The target is a bacterial PqqD family protein.

Target sequence: MTWQEGIDTLIRLMKGVLTMASQVRIPDSIAVHDLQGELLLLNSATGVSVSLDPMGTRMWLLIQEHHALDKVLDALLHEYDVTEAQCVHDLLSFVARMLEEGFIETGDVETS

Starting antibody Fv, numbered sequentially along each chain: VH: QVQLQESGPGLVKPSETLSLTCAVSGYDIEDLLSLGWIRQPPGKGLEWIGSIFLLETANYNPSLKSRVTISVDTSKNQFSLKLSSVTAADTAVYYCAGILLSTDALDNWGQGTLVTVSS VL: QSVLTQPPSVSAAPGQKVTISCSGSSSNKGIKGLSWYQQLPGTAPKLLIYDGNKRPSGIPDRFSGSKSGTSATLGITGLQTGDEADYYCGTHKKRGVTVFGGGTKLEIK

Structure prediction before any mutation:
């Protein structure tokens, strides 16, 4: 599978669940530990933990601040000298991983 | 590989709407980063008309924004351009093009189709 | 508003080299996702360089790109008569928003 084919698969999977205007949230069960500026996440509900590298740490913090993926993308494009394609790839890969592992959830579950 | 083909009337009367369709083959348009339209008046440079990002967000050249609509038909793997209230200044070769995630650039272009605005 | 400035024309003899510049305005914090396109007479544009210095498959290495701040350069070595074309720089700012330079005509004499 080429790099492009892997990216295309991620976009298709995410479009069934999210758009770039979608909001995500961090469940209350997630504990966050700062290890020398890089985060360790622990999901107390599942017992799973994950260590974030610097880019993952920044994406997590931006999700915590903005919630909406398009705003997170805008912040990344403002802060880093990278292409939009690279940011989309990295953000969707990160969001897919965080959703799969239960560290984030889609949007507002209740409106009333 | 991705192939793009423009189609539509080559002659449009002033004040009417220019309407073009781009048929995409060899690739699913749902997997492209962006799909866009570019035009080139005879003997002049390239002018971006507008694009749709991830089939969600359309953005248009500010100079054309009030007259332009880009739409998508995923069931036909096609996207379209409508440019309303045309004048002779809208005479140009019109290209459709796509942006892949691997390049973040317009790496796939249609052959282009000349549209003449004349009475 | 965003402007990419290119020289209107350049010329050189076969076998020589040329550079074509592309300069952004100071209001556009640098040039992101910069690309170069070749338009042979009577044809659609073709991608030559993406992300400032990368070549798509099939583009020979005598085409090169560089980028610094708000400026970029396309270099062509070993010029051939078939290189006579118009060359455009372009940027993908975000969300598909694209800006093109005015184009540079390369004449091979």
């Amino acid at each position: 599978m080429t790099w492009q084919e892997g990216i295309d698969t991620l976009i298709r999977l995410m479009k069934g669940v999210l758009t770039m205007a979608s909001q995500v949230r961090i469940p209350d069960s997630i504990a966050v530990h700062d290890l020398q500026g890089e985060l360790l996440l622990l999901n107390s509900a599942t017992g799973v933990s994950v260590s974030l590298d610097p880019m993952g740490t920044r994406m997590w913090l931006l999700i915590q601040e903005h919630h909406a993926l398009d705003k997170v993308l805008d912040a990344l494009l403002h802060e880093y000298d990278v292409t939009e394609a690279q940011c989309v790839h990295d953000l969707l890969s990160f969001v897919a991983r965080m959703l799969e592992e239960g560290f984030i959830e889609t949007g507002d579950v209740e409106t009333s | 590989q991705v192939q793009l083909q423009e189609s539509g009337p080559g002659l449009v009367k002033p004040s009417e709407t220019l309407s073009l369709t781009c048929a995409v083959s060899g690739y699913d348009i749902e997997d492209l980063l962006s799909l866009g339209w570019i035009r080139q008046p005879p003997g002049k440079g390239l002018e971006w008309i507008g694009s749709i990002f991830l089939l969600e967000t359309a953005n248009y050249n500010p100079s054309l924004k009030s007259r332009v609509t880009i739409s998508v038909d995923t069931s036909k793997n096609q996207f379209s351009l409508k440019l309303s209230s045309v004048t002779a200044a809208d005479t140009a070769v019109y290209y459709c093009a796509g942006i892949l995630l691997s390049t973040d650039a317009l790496d796939n272009w249609g052959q282009g189709t000349l549209v003449t605005v004349s009475s | 508003q965003s402007v990419l400035t290119q020289p209107p024309s350049v010329s050189a003899a076969p076998g020589q080299k040329v550079t074509i510049s592309c300069s952004g305005s100071s209001s556009n914090k640098g040039i992101k996702g910069l690309s170069w396109y070749q338009q042979l007479p009577g044809t659609a544009p073709k991608l030559l360089i993406y992300d400032g210095n990368k070549r798509p498959s099939g583009i020979p290495d005598r085409f090169s790109g560089s980028k610094s701040g708000t400026s970029a350069t396309l270099g062509i070595t070993g010029l051939q008569t078939g290189d006579e074309a118009d060359y455009y720089c372009g940027t993908h700012k975000k969300r598909g928003v694209t800006v093109f330079g005015g184009g540079t005509k390369l004449e091979i004499k």

All structures and binding effects described here came from computation, not from measurement.

## Round 1: VH F53Y and L54F

Both changes lay in CDR-H2. VH Phe53 had packed against target Glu84, while VH Leu54 touched target Ile11 and Met20 and made a backbone hydrogen bond to Lys15. The pair scored far below the starting design and gave no reliable binding arrangement. Both side chains grew, so crowding was possible, but neither change could be blamed alone.

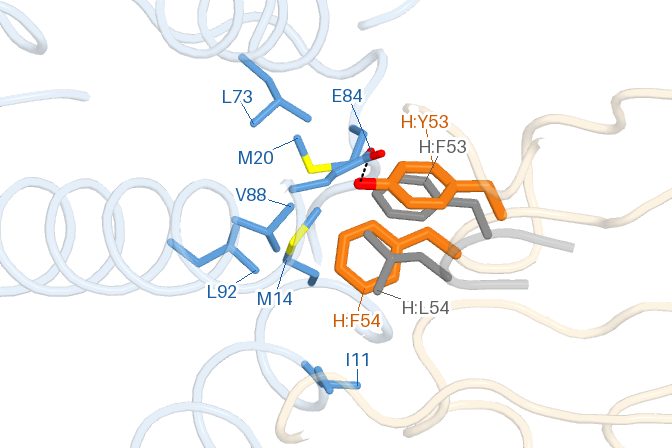
VH F53Y and L54F near target Ile11, Met20 and Glu84, with old side chains in gray, new ones in orange and target residues in blue. Throughout, dashed lines are the polar contacts of just the one model drawn; only those that persist from model to model count as bonds in the text.

## Round 2: VH F53R and VL K29T

Arginine replaced the VH Phe53 ring beside target Glu84, and threonine replaced VL Lys29, which grazed target His78 from CDR-L1. This was computed to be highly unfavorable relative to the start. The binder could not be placed with confidence, even though arginine offered a charge complementary to Glu84.

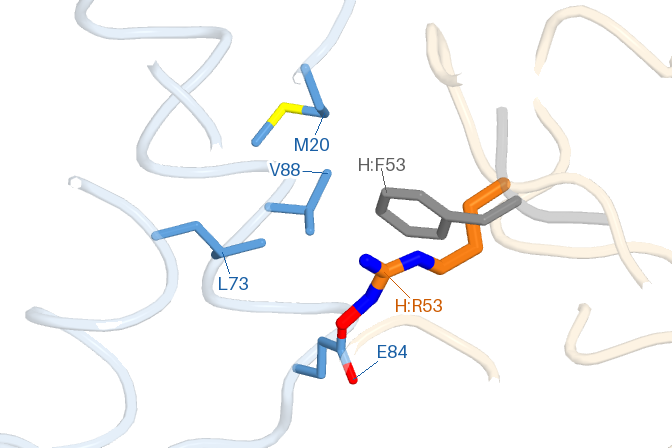
VH F53R with target Met20, Leu73, Glu84 and Val88.

## Round 3: VH L33F and VL K29V

VH Leu33, in CDR-H1, had touched only target Ala85, and VL Lys29 had just reached target His78. The changes were predicted to improve binding, and both were carried forward.

VH Phe33 kept Ala85 and added target Ile7 and Ile11, while VL Val29 made no lasting contact. Elsewhere, VH Asp28 gained a salt bridge to target Arg12, and VH Ser102 lost its backbone hydrogen bond to target Gln4. Better coverage of a hydrophobic patch by the ring was a likely reason for the gain, although neither change was tested alone.

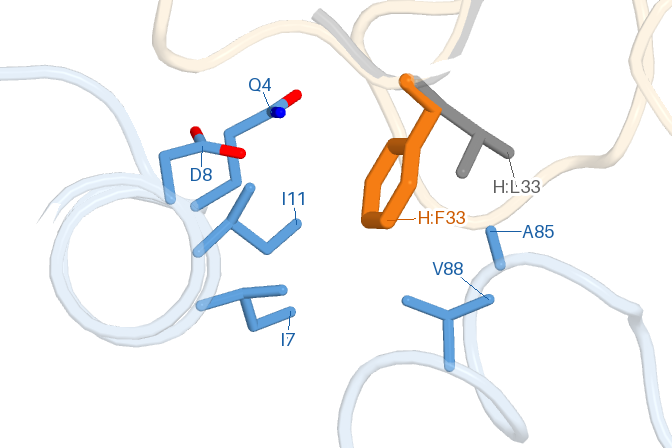
VH L33F with target Ile7, Ile11, Ala85 and Val88.

## Round 4: VH F53H and L100Y

VH Phe53 now rested on target Glu84 and Val88, and VH Leu100, in CDR-H3, made a backbone hydrogen bond to target Gln4. With histidine and tyrosine in their places, the variant scored far below the best design so far. No dependable complex emerged. Histidine may have been too polar beside Val88, or tyrosine too bulky for its site.

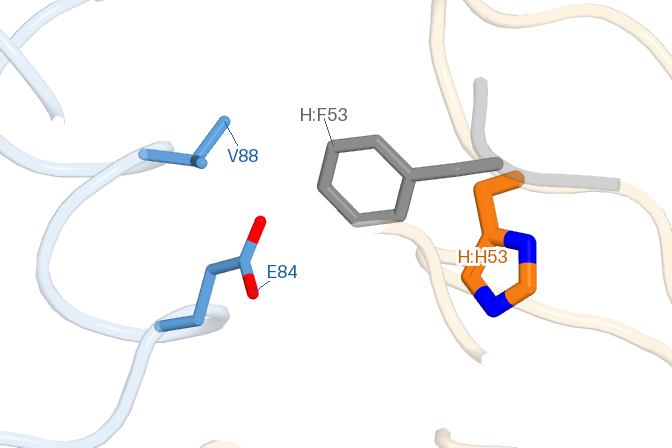
VH F53H with target Glu84 and Val88.

## Round 5: VH F53M and VL D51Y

Methionine took over from VH Phe53 at target Glu84 and Val88, and tyrosine from VL Asp51, a CDR-L2 residue that brushed target Thr83. The combination was expected to hurt badly, and its binding geometry was uncertain. Four replacements of Phe53 had now fared poorly, suggesting a need for its flat, nonpolar ring, though each had come with a second change.

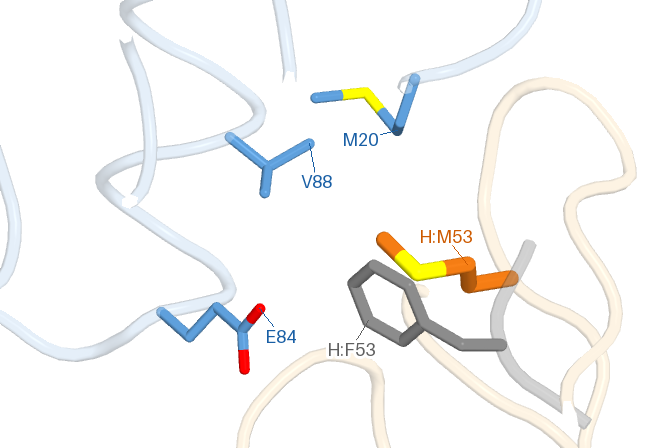
VH F53M with target Met20, Glu84 and Val88.

## Round 6: VH F33Y and L54Y

VH Phe33 had covered target Ile7, Ile11 and Ala85, and VH Leu54 had touched target Ile11 and Met20. The double tyrosine variant scored below the best design so far.

VH Tyr33 retained only Ala85, and VH Tyr54 shifted to target Lys15, Val88 and Leu92. VH Tyr27 and Asp31 also lost contacts with target Asp8. Both changed positions had left Ile11, perhaps because hydroxyl-bearing rings fitted poorly against that nonpolar residue.

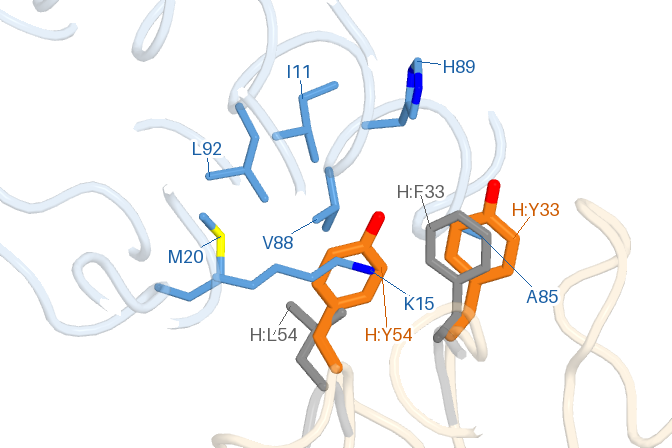
VH F33Y and L54Y with target Ile11, Lys15, Ala85, Val88 and Leu92.

## Round 7: VL K94R and R95D

In CDR-L3, VL Lys94 and Arg95 both formed salt bridges with target Asp74. Arg95 also paired with target Glu84, packed on Leu73 and hydrogen-bonded to the Asp70 backbone. The changes were predicted to impair binding severely, leaving no trustworthy model of the complex. K94R preserved the charge, so the likelier cause was R95D, which would put a negative group among the target's carboxylates.

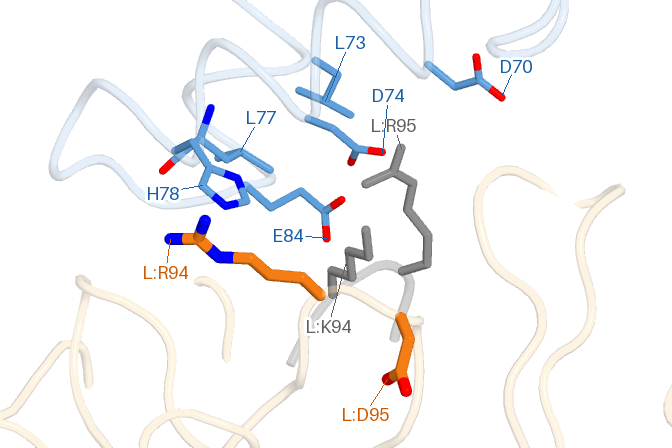
VL K94R and R95D laid onto the earlier design's pose, with target Asp70, Leu73, Asp74 and Glu84.

## Round 8: VH E56I and VL G96S

VH Glu56, in CDR-H2, had packed on target Thr19 and hydrogen-bonded to the backbone of Met20, both in a loop. VL Gly96, in CDR-L3, lightly touched target Glu84. The variant scored far below the best design so far and found no convincing placement. An isoleucine side chain could not supply that hydrogen bond, and serine may have restricted a backbone shape that glycine allowed.

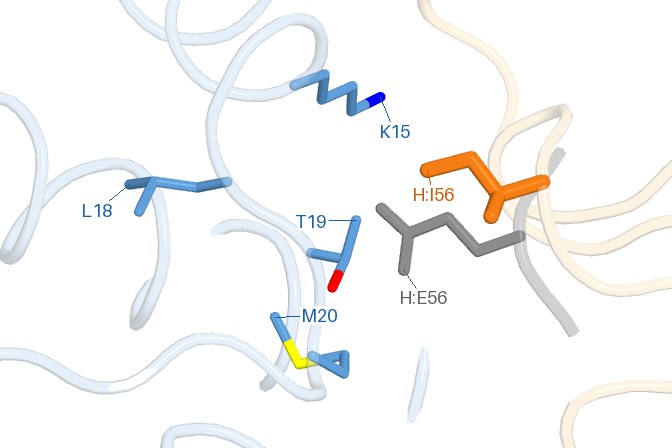
VH E56I with target Lys15, Leu18, Thr19 and Met20.

## Round 9: VH F33V and D104R

VH Phe33 lay on target Ile7, Ile11 and Ala85. VH Asp104, in CDR-H3, packed on target Thr83 and Glu84 and hydrogen-bonded to the backbone of Glu84 and Ala85. Their replacement was computed to be strongly unfavorable, with no reliable bound structure.

Valine probably covered less of the hydrophobic patch. Aspartate is also well suited to accepting hydrogen bonds from exposed backbone amides at the start of a helix, a role arginine could not fill.

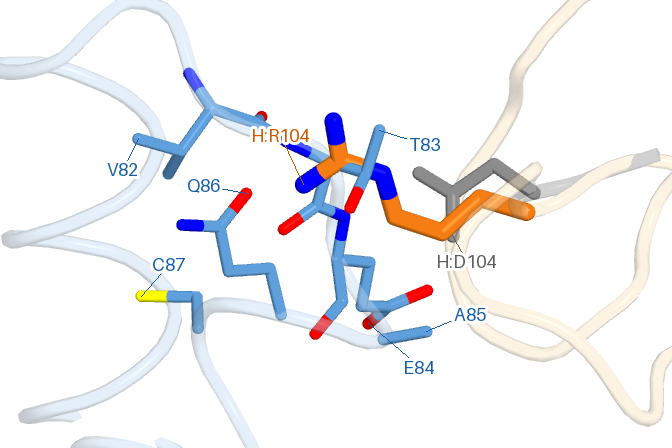
VH D104R laid onto the earlier design's pose, with target Thr83, Glu84 and Ala85.

## Round 10: VH D31S and L100H

VH Asp31, in CDR-H1, had packed on target Asp8 and formed a salt bridge with Arg12. VH Leu100 had its backbone hydrogen bond to target Gln4. Together, the changes were expected to hurt.

VH Ser31 still touched Asp8 but lost the salt bridge, and VH His100 only grazed Gln4. VH Asp104 also lost its hydrogen bond to the target Ala85 backbone. These polar losses probably outweighed the added packing by VH Phe33 and Leu101.

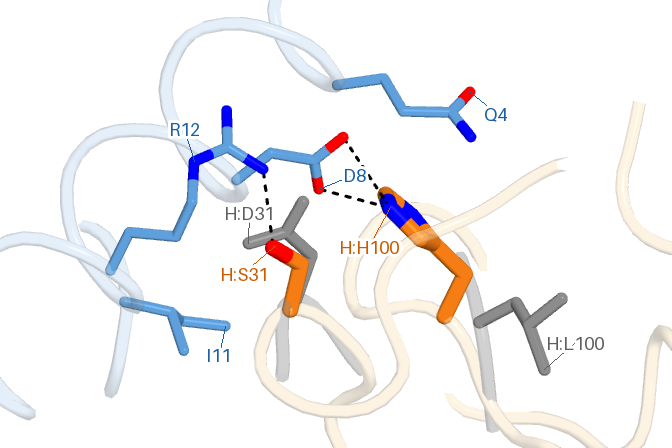
VH D31S and L100H with target Gln4, Asp8, Ile11 and Arg12.

## Round 11: VH L101F and VL R95Y

In the best design so far, VH Leu101 packed on target Trp3 and Gln4 from CDR-H3, and VL Arg95 bridged target Asp74 and Glu84. This variant scored below that design.

VH Phe101 made no persistent contact. VL Tyr95 packed on target Met20, Asp70 and Leu73 and kept a backbone hydrogen bond to Glu84, but both salt bridges were gone. VH Leu54 and Glu56 also lost hold of target Met20. Aromatic packing apparently did not make up for these losses.

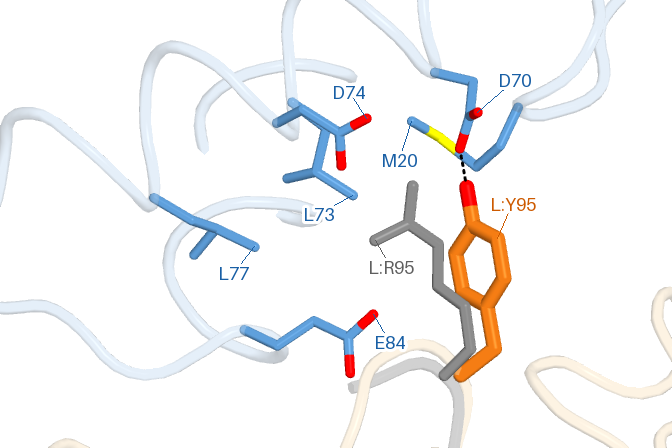
VL R95Y with target Met20, Asp70, Leu73, Asp74 and Glu84.

## Round 12: VH I29T and VL G96L

VH Ile29, in CDR-H1, had no regular contact with the target, and VL Gly96 only skimmed target Glu84. The pair was predicted to impair binding.

The binder adopted a different pose, with VH Thr29 hydrogen-bonded to the backbone of target Met1, Thr2 and Trp3, and VL Leu96 making no lasting contact. These new bonds, at a probably flexible chain end, seemed a poor trade for the earlier arrangement.

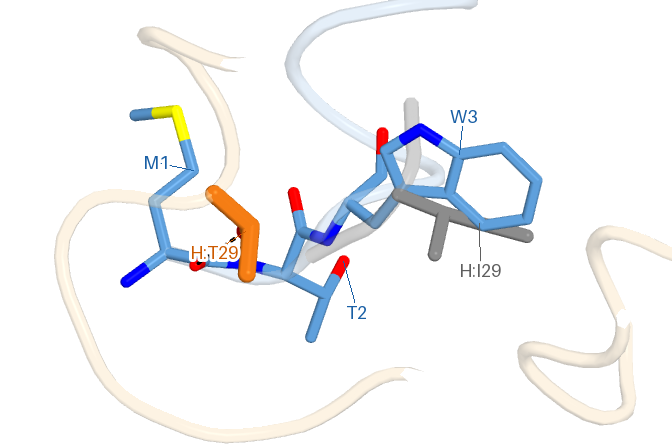
VH I29T with target Met1, Thr2 and Trp3, with the old binder laid onto the new pose.

## Round 13: VH L100T and L101W

VH Leu100 had hydrogen-bonded through its backbone to target Gln4, and VH Leu101 had packed on target Trp3 and Gln4. The variant scored above the best design so far, and both changes were kept.

VH Trp101 spread across target Ile7, Ile11, Ala85, Val88 and His89, while VH Thr100 scarcely touched Gln4. VH Phe33 gave up target Ile7 and gained Glu84. The broad indole probably filled the surface between the target's helices in a way that phenylalanine had not in round 11, although the smaller residue at position 100 may also have contributed.

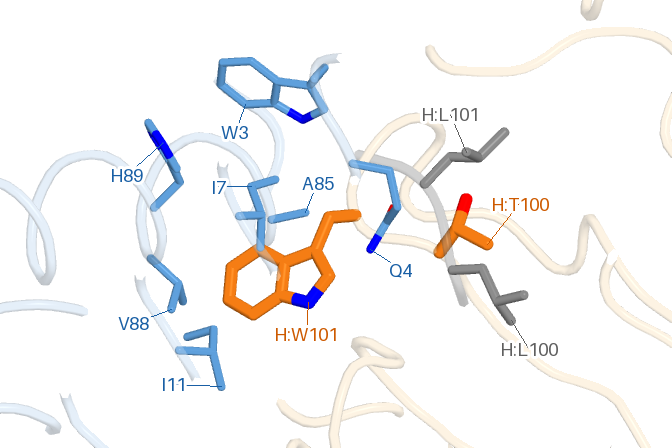
VH L100T and L101W with target Gln4, Ile7, Ile11, Ala85, Val88 and His89.

## Round 14: VH I99V and S102D

Both positions lay in CDR-H3, where VH Ile99 had no stable target contact and VH Ser102 brushed target Trp3 and Gln4. The changes were computed to be favorable, and this became the best design so far. VH Val99 remained out of contact and VH Asp102 only grazed Trp3, so the contacts did not explain the gain.

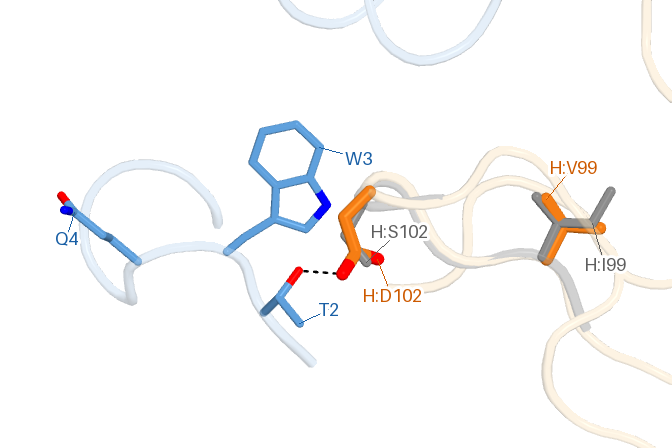
VH I99V and S102D with target Thr2, Trp3 and Gln4.

## Round 15: VH D102F and VL D51R

VH Asp102 had lightly touched target Trp3, and VL Asp51 now packed on target Thr83. Replacing the two aspartates was expected to hurt considerably. VH Phe102 just reached target Gln4, and VL Arg51 still packed on Thr83. Such small contact differences left the large drop unexplained.

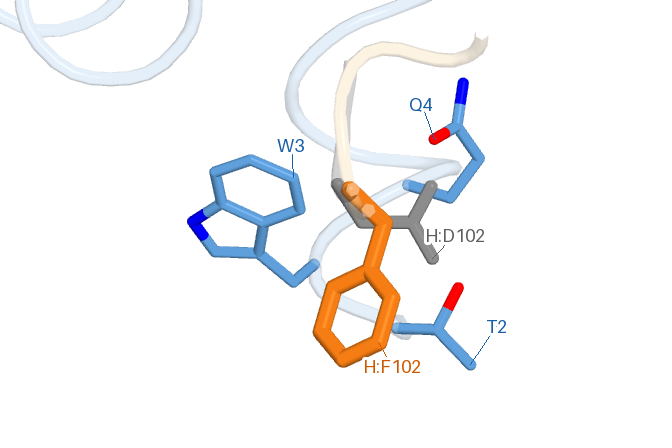
VH D102F with target Thr2, Trp3 and Gln4.

## Round 16: VH D28K and VL R95I

VH Asp28, in CDR-H1, no longer contacted the target steadily, whereas VL Arg95 still engaged target Asp70, Leu73, Asp74 and Glu84. The variant scored far below the best design so far, and no credible complex was obtained. Like aspartate and tyrosine before it, isoleucine could not form the salt bridges of Arg95. VH Lys28 may also have been repelled by target Arg12.

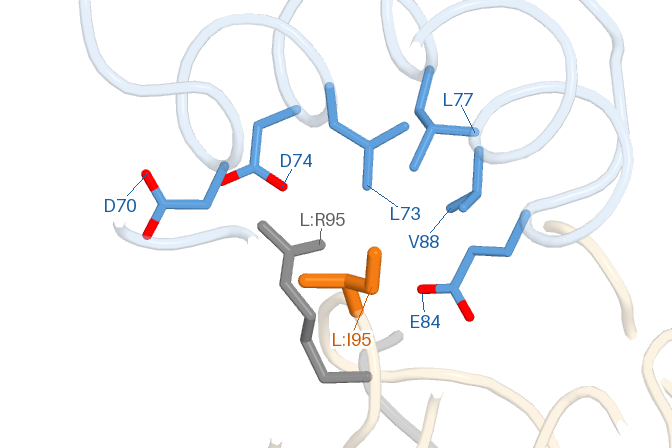
VL R95I with target Asp70, Leu73, Asp74 and Glu84.

## Round 17: VH D102H and VL K94Y

VH Asp102 sat at the edge of target Trp3, and VL Lys94 formed a salt bridge with target Asp74. These changes were predicted to impair binding.

VH His102 grazed Trp3 much as aspartate had. VL Tyr94 made only glancing contact with target Asp74 and Glu84, and VL Arg95 no longer packed on target Leu73. The lost salt bridge was the most evident explanation, though not an isolated one.

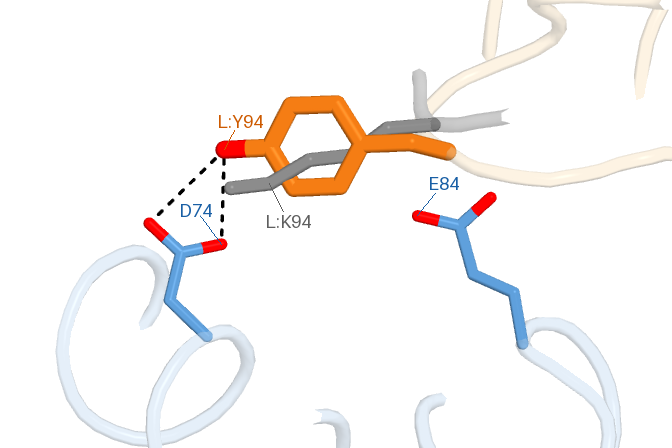
VL K94Y with target Asp74 and Glu84.

## The resulting design

The best design overall came from round 14 and carried VH L33F, I99V, L100T, L101W and S102D, together with VL K29V. It scored far above the start, and its interface was predicted with moderate confidence.

Final sequence: VH: QVQLQESGPGLVKPSETLSLTCAVSGYDIEDLFSLGWIRQPPGKGLEWIGSIFLLETANYNPSLKSRVTISVDTSKNQFSLKLSSVTAADTAVYYCAGVTWDTDALDNWGQGTLVTVSS VL: QSVLTQPPSVSAAPGQKVTISCSGSSSNVGIKGLSWYQQLPGTAPKLLIYDGNKRPSGIPDRFSGSKSGTSATLGITGLQTGDEADYYCGTHKKRGVTVFGGGTKLEIK

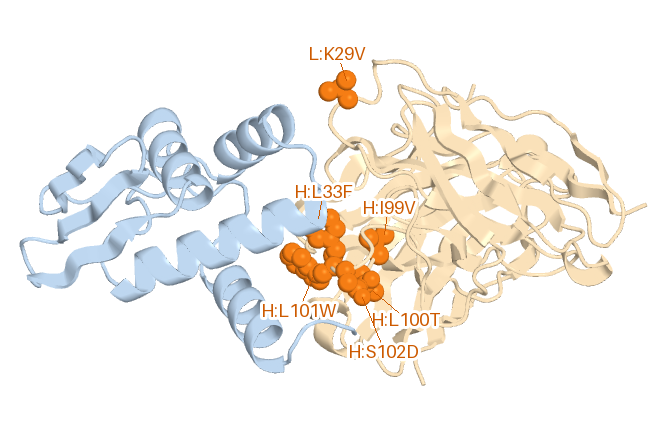
The whole final complex, with the target in pale blue, the binder in pale orange and side chains that differ from the start as orange spheres.

## What the target wants

The predictions favored large hydrophobic rings over the target's helical surface. VH Trp101 covered target Ile11, Ala85, Val88 and His89 along with Trp3, while VH Phe33 lay on Glu84, Ala85 and Val88. Beside them, the preferred residues were VH Phe53 against target Glu84 and VH Leu54 against Met20.

Around this core, the predictions favored complementary charges: VL Arg95 between target Asp74 and Glu84, VL Lys94 at Asp74, and VH Asp31 at Arg12. They also favored hydrogen-bond acceptors facing the target backbone, with VH Asp104 at Glu84 and Ala85, and VH Glu56 at Met20.

The changes to avoid, by these predictions, were those that removed such polar contacts, replaced VH Phe53 or VL Gly96, or put tyrosine or valine at VH position 33. Added bulk was not a general advantage either, since variants with rings at VH positions 54, 100 or 102 all scored lower. Because every change was made as part of a pair, these preferences for individual positions remained inferences.